This site on a group 1 family glycosyl transferase from Stigmatella aurantiaca mixes exposed hydrophobic side chains, open strand backbone and many charged groups. A binder has to cover the nonpolar surface while giving partners to the polar groups it removes from water. All structures and binding effects described here are computed, not measured.

Target sequence: MRTAARSVRPWLQRWDRRTSAGVDRFVANSQHIAGKIHRFWGREASVVHPPVALERFCAGPLEGTGQGGYFLWLGAFAPYKRLDIALEAFRALEAELWVVGTGQEASKLTSGALPPHIRFLGNVPDAELPTLYRNARALLFTGEEDFGITPLEAQATGRPVIAYAKGGVLETVTPRTGLFFSEQTPEALATAVRQFDDWERAFVPAEARAQAQRFSRQAFLHGMEAEVEALLRSPVVR

Starting 73-residue minibinder: LRRRRRSGGDLSFFFELLDAAEEFFERVERKLKSGSGLTLPPDEELEIVAVDDDDDDDDFEIDFFPLVRRRKR

Folding the sequences together gives this model.
């Protein structure tokens, strides 16, 4: 009987008429959201991360990654992304830093005298991004974001992330696929970059790609279907 | 202070999530109708929605999926 099947359309709703007590399972898109569900409603939530379009970053070879020898900073020049700490850290380092992006503060950040090993590339064509990531030694992720896409893109090409240990990057980067620093300062970043020489010796590009692939469309679909299966195995019905 | 931040390419990321969520709902509906892999007793119903819990100025954002299983009225 068609009328016995539940219609799930429209499936996109605003949360306005439902109490948390009427919900059997919550599936959050991040640990950050699961934390909100816990704080607001005292409820636990499973986490199934949203899909990220990583196919073109996963398409290249894993052999010969990192051969460009530079560290990469990529993003809009927004204050919360903290390009400033990368620039200051690399004044004290001999390693190459390539900076990709622009923003309202670009002229302010680029107007001072910078060492020649710090290069501003401006915007790079989207088609060149996979090669840019793949040839970098590591992506620098110096800000705090709810869900950082660039750490996943770098890992998908087989390269690690040097990240400030706060925000969504804690869900997307692991100790095997990245090196964390605990203070959002030039000094902490510079220390992490110096430690990276030894850390990189044990790094395995395939492990970074495998970590990124956990955020694929198929991983999302599988994770969501598993949550429905778990709900249907529950004996409790309201 | 709320510290919600979006990555670059937010619109493309959001459309990828919407498209994948639609495929998920279609897969669940198909499996329930066929009885293949998902079984729901005939006196019950399953309600699954995607919820935008954050009212920022931007487009829709899916934050979580509440799953409800209950008896038919």
């Amino acid at each position: 009987m068609r009328t016995a099947a539940r219609s799930v359309r429209p499936w996109l709703q605003r949360w306005d008429r439902r109490t948390s007590a009427g919900v059997d399972r919550f599936v959050a898109n991040s640990q950050h959201i699961a934390g909100k569900i816990h704080r607001f409603w005292g409820r636990e939530a499973s986490v199934v991360h949203p899909p990220v379009a990583l196919e073109r970053f996963c398409a290249g070879p894993l052999e010969g990654t990192g051969q460009g020898g530079y560290f990469l900073w990529l993003g809009a020049f927004a204050p919360y992304k903290r390009l400033d700490i990368a620039l200051e850290a690399f004044r004290a380092l001999e390693a190459e830093l390539w900076v990709v992006g622009t923003g309202q503060e670009a002229s302010k950040l680029t107007s001072g005298a910078l060492p020649p090993h710090i290069r501003f590339l401006g915007n790079v064509p989207d088609a060149e991004l996979p090669t840019l990531y793949r040839n970098a030694r590591a992506l620098l992720f110096t800000g705090e974001e709810d869900f950082g896409i660039t750490p996943l893109e770098a890992q998908a090409t087989g390269r690690p992330v040097i990240a400030y240990a706060k925000g969504g990057v804690l869900e997307t980067v692991t100790p095997r696929t990245g090196l964390f620093f605990s203070e959002q300062t030039p000094e902490a970043l510079a220390t992490a970059v110096r430690q990276f020489d030894d850390w990189e010796r044990a790094f395995v590009p395939a492990e970074a790609r495998a970590q990124a692939q956990r955020f694929s469309r198929q991983a999302f679909l599988h994770g969501m279907e598993a949550e429905v299966e778990a709900l249907l195995r529950s004996p409790v019905v309201r | 202070l709320r510290r919600r931040r979006r990555s670059g390419g937010d619109l493309s990321f959001f459309f990828e999530l919407l498209d994948a969520a639609e495929e998920f709902f279609e897969r669940v509906e198909r499996k329930l109708k066929s009885g293949s892999g998902l079984t729901l007793p005939p006196d019950e119903e399953l309600e699954i929605v995607a919820v935008d819990d954050d009212d920022d100025d931007d487009d829709f954002e899916i934050d979580f999926f509440p799953l409800v299983r209950r008896r038919k009225r």

The binder lays its first helix across target P50, P51 and the helix bearing R217 to V228, while its third strand pairs with target D24 to N29. Each variant is compared with the parent, the best design up to that point.

## Variant 1

Changing A to M at position 20, E to P at position 47 and D to V at position 53 gives a large predicted loss. Binder A20 sits against target P51, R217 and F220, whereas the other two positions make no steady contact. Methionine may crowd that site, or proline may disrupt the binder's first strand, but the variant cannot be placed reliably and the cause remains open.

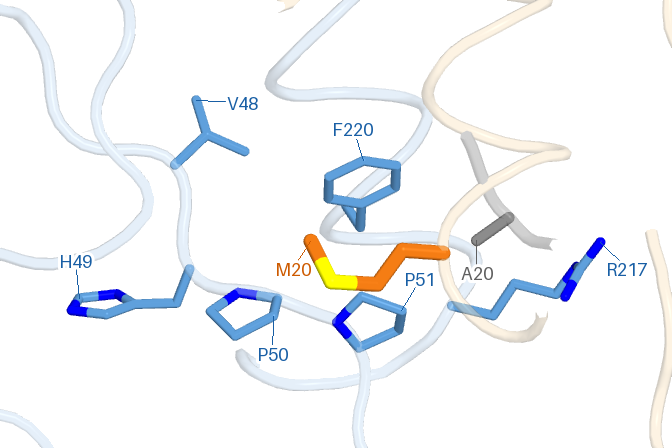
A to M at position 20, with the variant overlaid on the parent's pose, shows the old side chain in gray, the new in orange and target residues including P51, R217 and F220 in blue. Each close-up shows one of several predicted models, with close polar atoms joined by dashes; some don't hold up in repeat predictions, and the text doesn't count them.

## Variant 2

The combination of R to F at position 5, D to Q at position 19 and V to W at position 28 is disfavored by the calculation. Binder position 5 leaves target Y80, and Q19 keeps a backbone hydrogen bond to target R217 without the salt bridge. Binder W28 reaches target L232 as well as V228, but the pose shifts and binder R27 and K31 lose contacts with target E225. The lost charge pairing may outweigh the added packing.

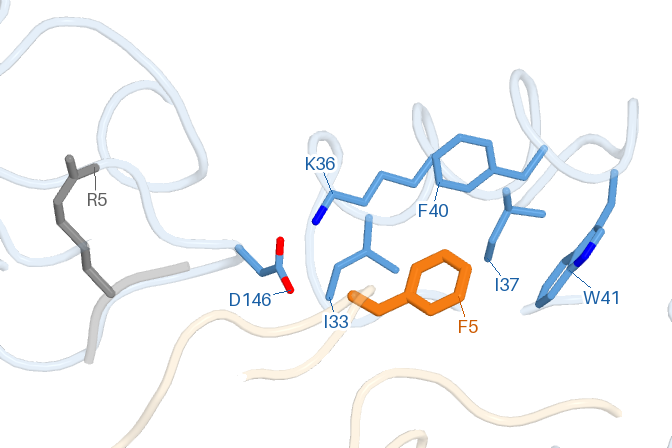
R to F at position 5 appears near target I33, K36 and D146, with the parent overlaid on the new pose.

## Variant 3

Predicted binding is much weaker with E to M at position 22, E to R at position 23 and A to Y at position 50. Binder position 23 exchanges a salt bridge with target R217 for a nearby like charge. Binder Y50 touches target L12 but lacks alanine's backbone hydrogen bonds to target W11 and Q13. Either change could be costly, while position 22 has no steady contact before or after.

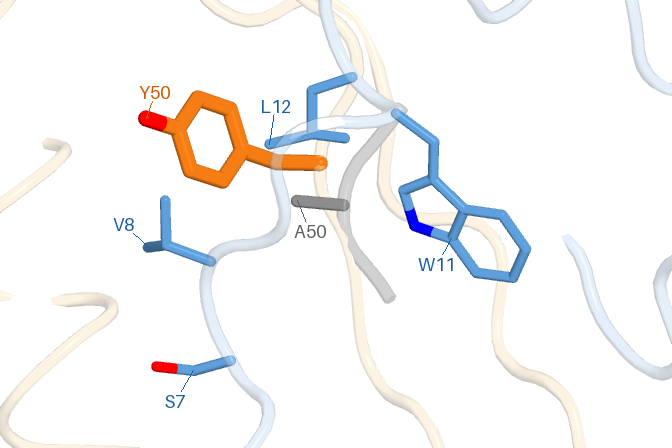
A to Y at position 50 is shown with target W11 and L12.

## Variant 4

Together, L to K at position 18, F to V at position 25 and L to R at position 67 are predicted to be strongly deleterious. Only the last is in steady contact: binder L67 pairs with the backbone of target D24 and R25 and rests against R25, V27, E227 and L231. R67 instead lies by target V23, F26 and W41, suggesting that the strand slips when a charge enters this largely nonpolar site.

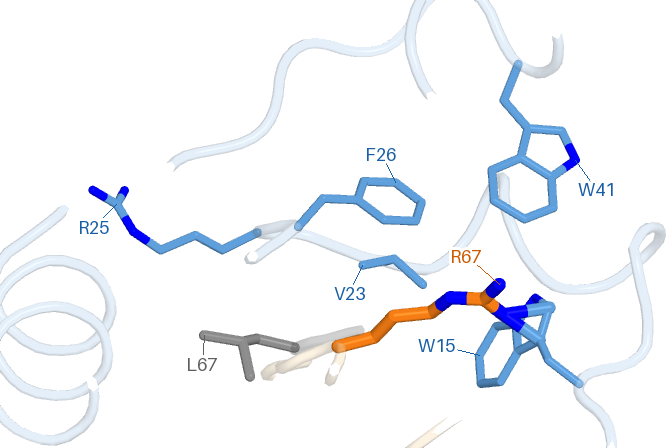
L to R at position 67 is drawn with target V23, F26 and W41, the parent superposed on the new pose.

## Variant 5

A variant carrying A to W at position 21, F to Y at position 24 and V to W at position 51 is expected to be a weaker binder. Binder W21 only grazes target W11 and F220, Y24 retains target M224, E225 and V228, and W51 stays on target W15. The added bulk brings no substantial new contact, and the contacts do not explain the loss.

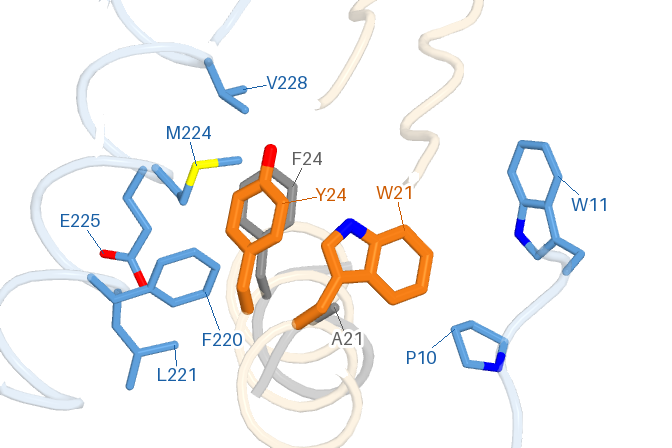
F to Y at position 24 and A to W at position 21 are shown with target W11, F220, M224 and V228.

## Variant 6

The calculation strongly disfavors K to V at position 31, F to Y at position 64 and R to M at position 71 in combination. Binder V31 forfeits a salt bridge to target E225, while M71 settles against target R238. Binder Y64 remains among target F26, A28, I33, I37 and W41 but loses W15. A hydroxyl may suit this hydrophobic pocket poorly, although its effect is not isolated.

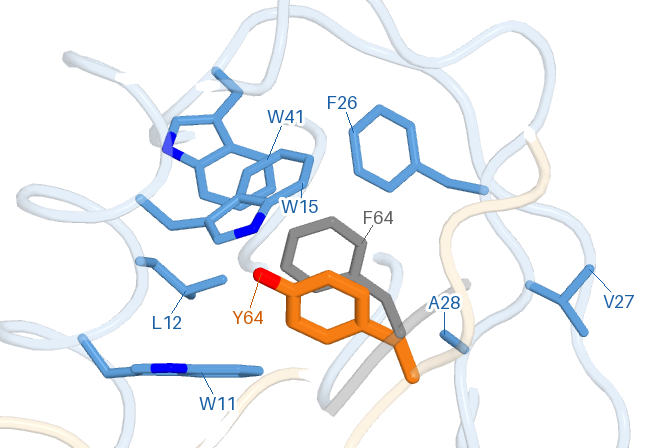
F to Y at position 64 is shown among target W15, F26, A28 and W41.

## Variant 7

Alone, R to Q at position 5 is predicted to be neutral. The contact with target Y80 disappears, and in a shifted pose binder E22 and D52 form salt bridges with target R9 and R6. The Y80 contact thus appears dispensable, or easily compensated.

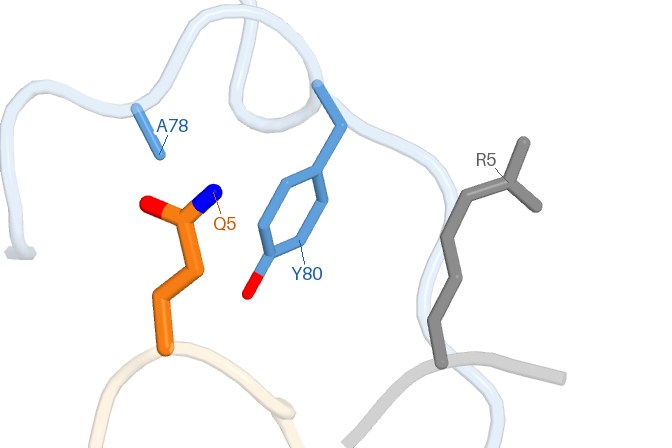
R to Q at position 5 appears beside target A78 and Y80, with the parent overlaid on the new pose.

## Variant 8

A large predicted loss follows from L to S at position 67, and no dependable pose emerges. Serine is too small and polar to cover target V27 and L231 as leucine does. Together with variant 4, this suggests that a hydrophobic side chain here anchors the strand.

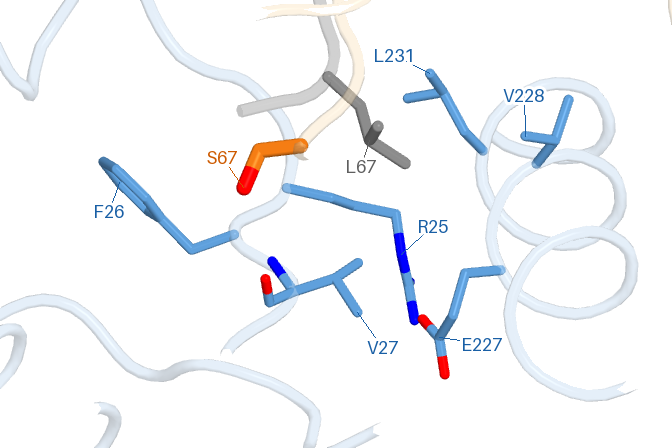
L to S at position 67 is shown near target R25, V27 and L231, with the variant overlaid on the parent's pose.

## Variant 9

Changing L to F at position 18 leaves predicted binding about the same. Neither side chain holds a steady target contact from this helix position, so the ring seems to add little. Binder R5 again leaves target Y80 without evident cost.

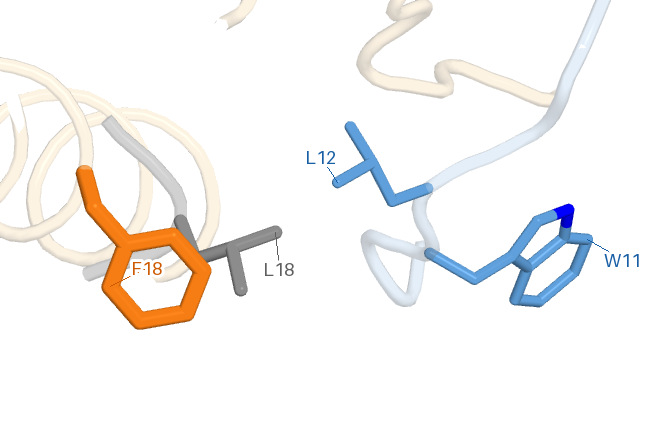
L to F at position 18 is drawn with target W11 and L12.

## Variant 10

The edit E to Q at position 16 is neutral in the calculation. Binder E16 contacts target P51 and forms a salt bridge with R217, whereas Q16 hydrogen bonds to the backbone of target A53. That bond may compensate, and binder D19 and E23 remain available to R217.

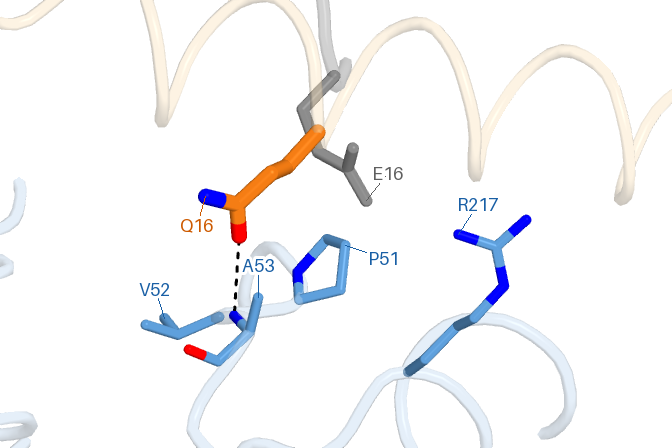
E to Q at position 16 is shown with target P51, A53 and R217.

## Variant 11

With R to M at position 70, the design is expected to be a much weaker binder. Binder R70 only brushes target R238, but M70 takes over the contacts of L67, which moves to target F26, I37 and W41. Binder I62 and D63 lose their hydrogen bonds to target N29. The extra hydrophobic residue appears to compete for the anchor site and pull the strand out of register.

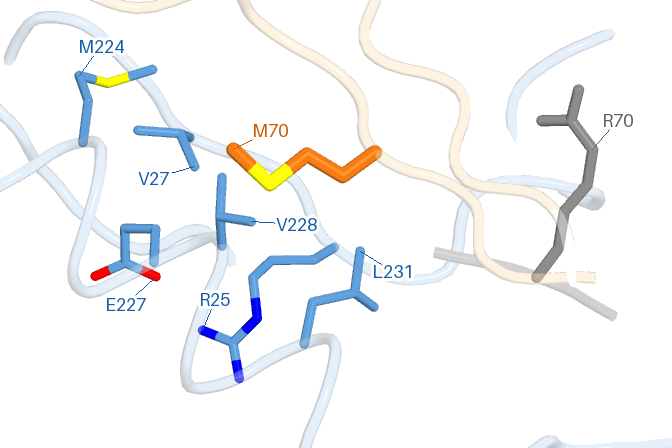
R to M at position 70 lies by target R25, V27 and L231, with the parent superposed on the new pose.

## Variant 12

Predicted binding is weaker after R to H at position 5, E to W at position 23 and V to S at position 51. Binder H5 leaves target Y80, and S51 adds hydrogen bonds to the backbone of target Q13 and W15. Binder W23 stays on target L221 but cannot form a salt bridge with R217. As in variant 3, removing this acid is a plausible but unisolated cause.

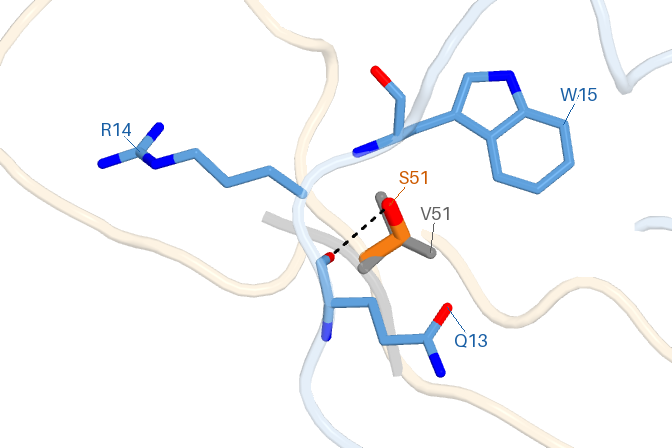
V to S at position 51 is shown with target Q13, R14 and W15.

## Variant 13

The edit L to E at position 40 is strongly disfavored by the calculation. Both loop side chains scarcely reach target L232, so direct contact does not explain the result. The pose shifts, separating binder F13 from target F147 and binder E16 from target R217. Leucine may help organize the binder itself.

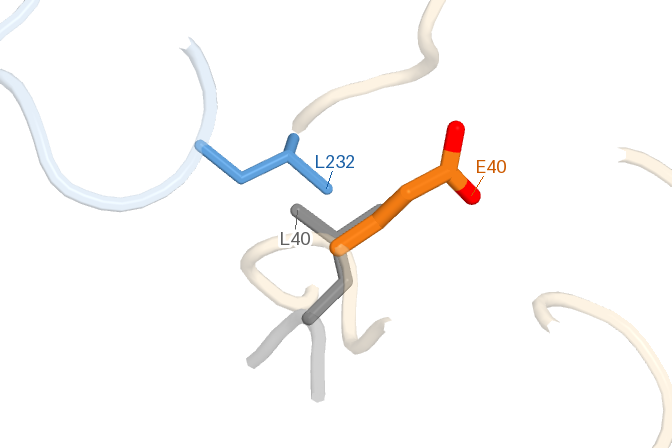
L to E at position 40 is drawn with target L232.

## Variant 14

Changing L to F at position 38 yields a predicted gain. This binder loop residue keeps target V228, E229 and L232 and now also reaches E225. Binder L46 gains contact with target L232 and binder L18 with target R9, while binder V28 leaves target V228. The broader ring probably covers this helix face more fully. This variant becomes the parent.

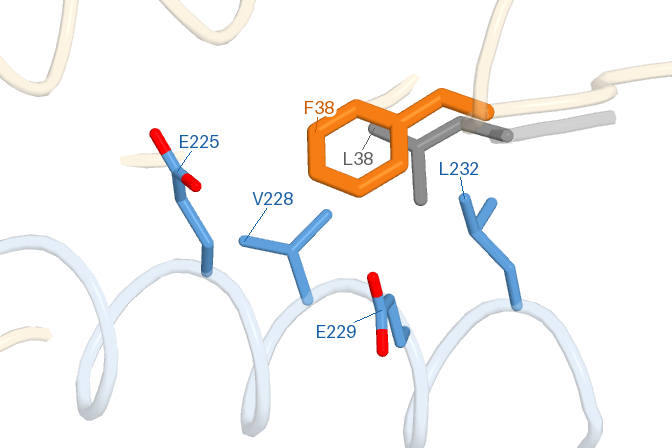
L to F at position 38 is shown against target E225, V228, E229 and L232.

## Variant 15

The set of G to R at position 8, L to Y at position 17 and E to I at position 61 is predicted to be beneficial. Binder Y17 adds target P51 to the parent's contacts with P50 and F220, consistent with aromatic rings stacking well on proline. Binder I61 gains contact with target R2, while R8 has no steady partner. No single edit can be credited, and all three carry forward into the new parent.

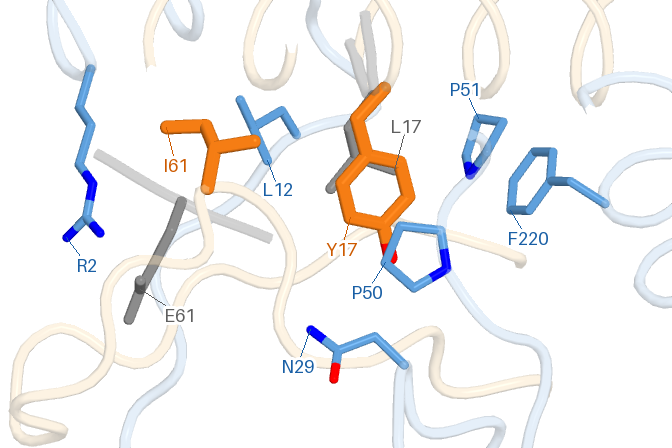
L to Y at position 17 and E to I at position 61 appear with target R2, P50, P51 and F220.

## Variant 16

Predicted binding is essentially unchanged by L to I at position 67. Isoleucine retains the backbone pairing with target D24 and R25 and the contact with L231, although it loses the other side-chain packing. An aliphatic residue of this size appears sufficient, and the parent keeps leucine.

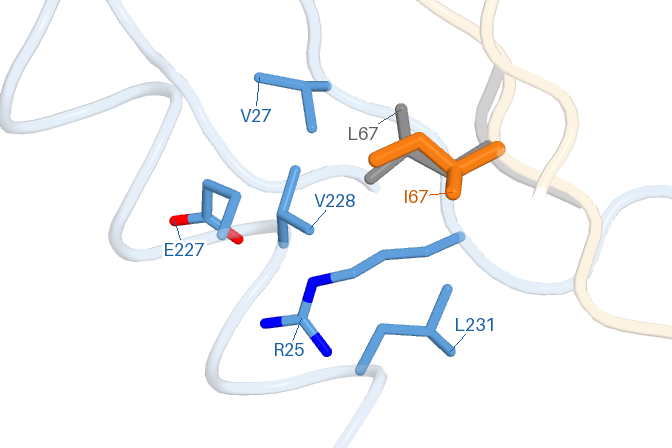
L to I at position 67 is shown with target R25, V27 and L231.

## Variant 17

The edit A to L at position 20 is predicted to be strongly deleterious. Leucine adds target L221 to P51, R217 and F220, but the pose shifts and binder F13 loses target V52 and F147. The larger side chain probably wedges the helix out of place, which would also fit methionine in variant 1.

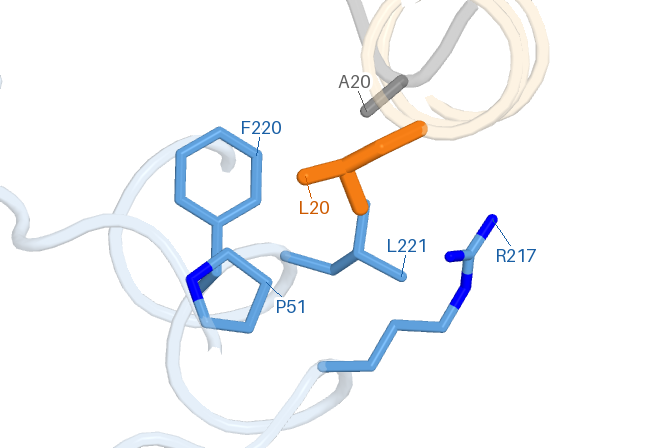
A to L at position 20 is drawn among target P51, R217, F220 and L221.

## Variant 18

Changing D to S at position 57 produces no clear predicted gain or loss. This binder loop position goes from no steady contact to a marginal one with target D146. Binder D58 loses its salt bridge to target K36, apparently at little net cost, and the parent is retained.

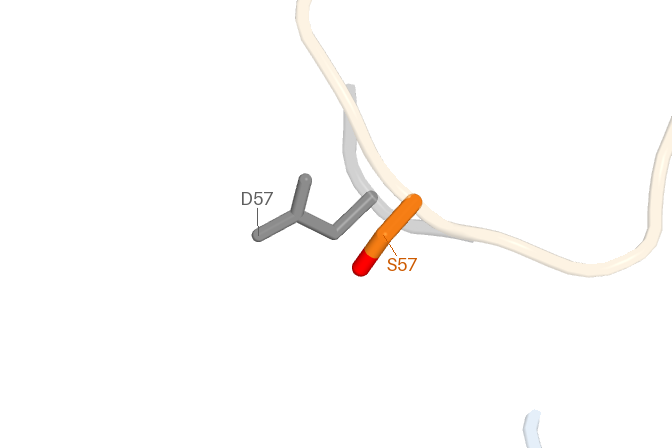
D to S at position 57 is shown with no target residue close enough to draw.

## The final design and what the target favors

Variant 15 is the best design, with a confidently modelled interface and stronger predicted binding than the start. It carries R8, Y17, F38 and I61.

Final sequence: LRRRRRSRGDLSFFFEYLDAAEEFFERVERKLKSGSGFTLPPDEELEIVAVDDDDDDDDFIIDFFPLVRRRKR

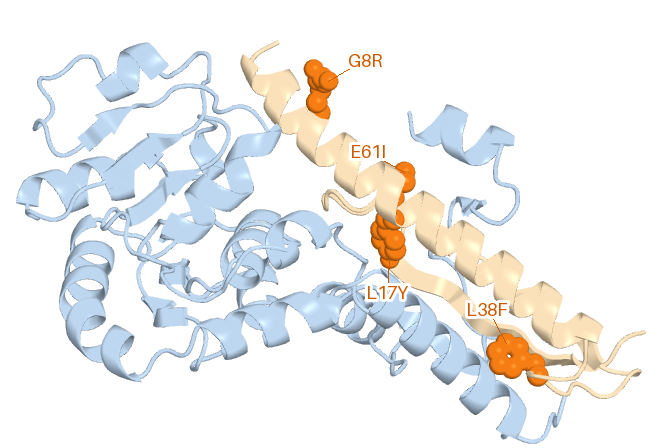
The final complex shows the target in pale blue, the binder in pale orange and side chains that differ from the start as orange spheres.

The predictions favor a closely seated helix and a strand held in register. They call for a small residue at binder position 20, leucine or isoleucine at 67 beside target L231, and phenylalanine at 38 over target V228 and L232. Binder F13, Y17, F24 and F64 supply further aromatic packing, though their individual contributions are untested. Combined edits suggest keeping acids at binder positions 19 and 23 for target R217, a base at 31 for target E225, and the backbone pairing at 50. Binder positions 5, 16, 18 and 57 each tolerate at least one substitution.

The calculations argue against bulk at binder position 20, a polar or charged residue at 67, an acid in place of L40, and a competing hydrophobic residue at 70.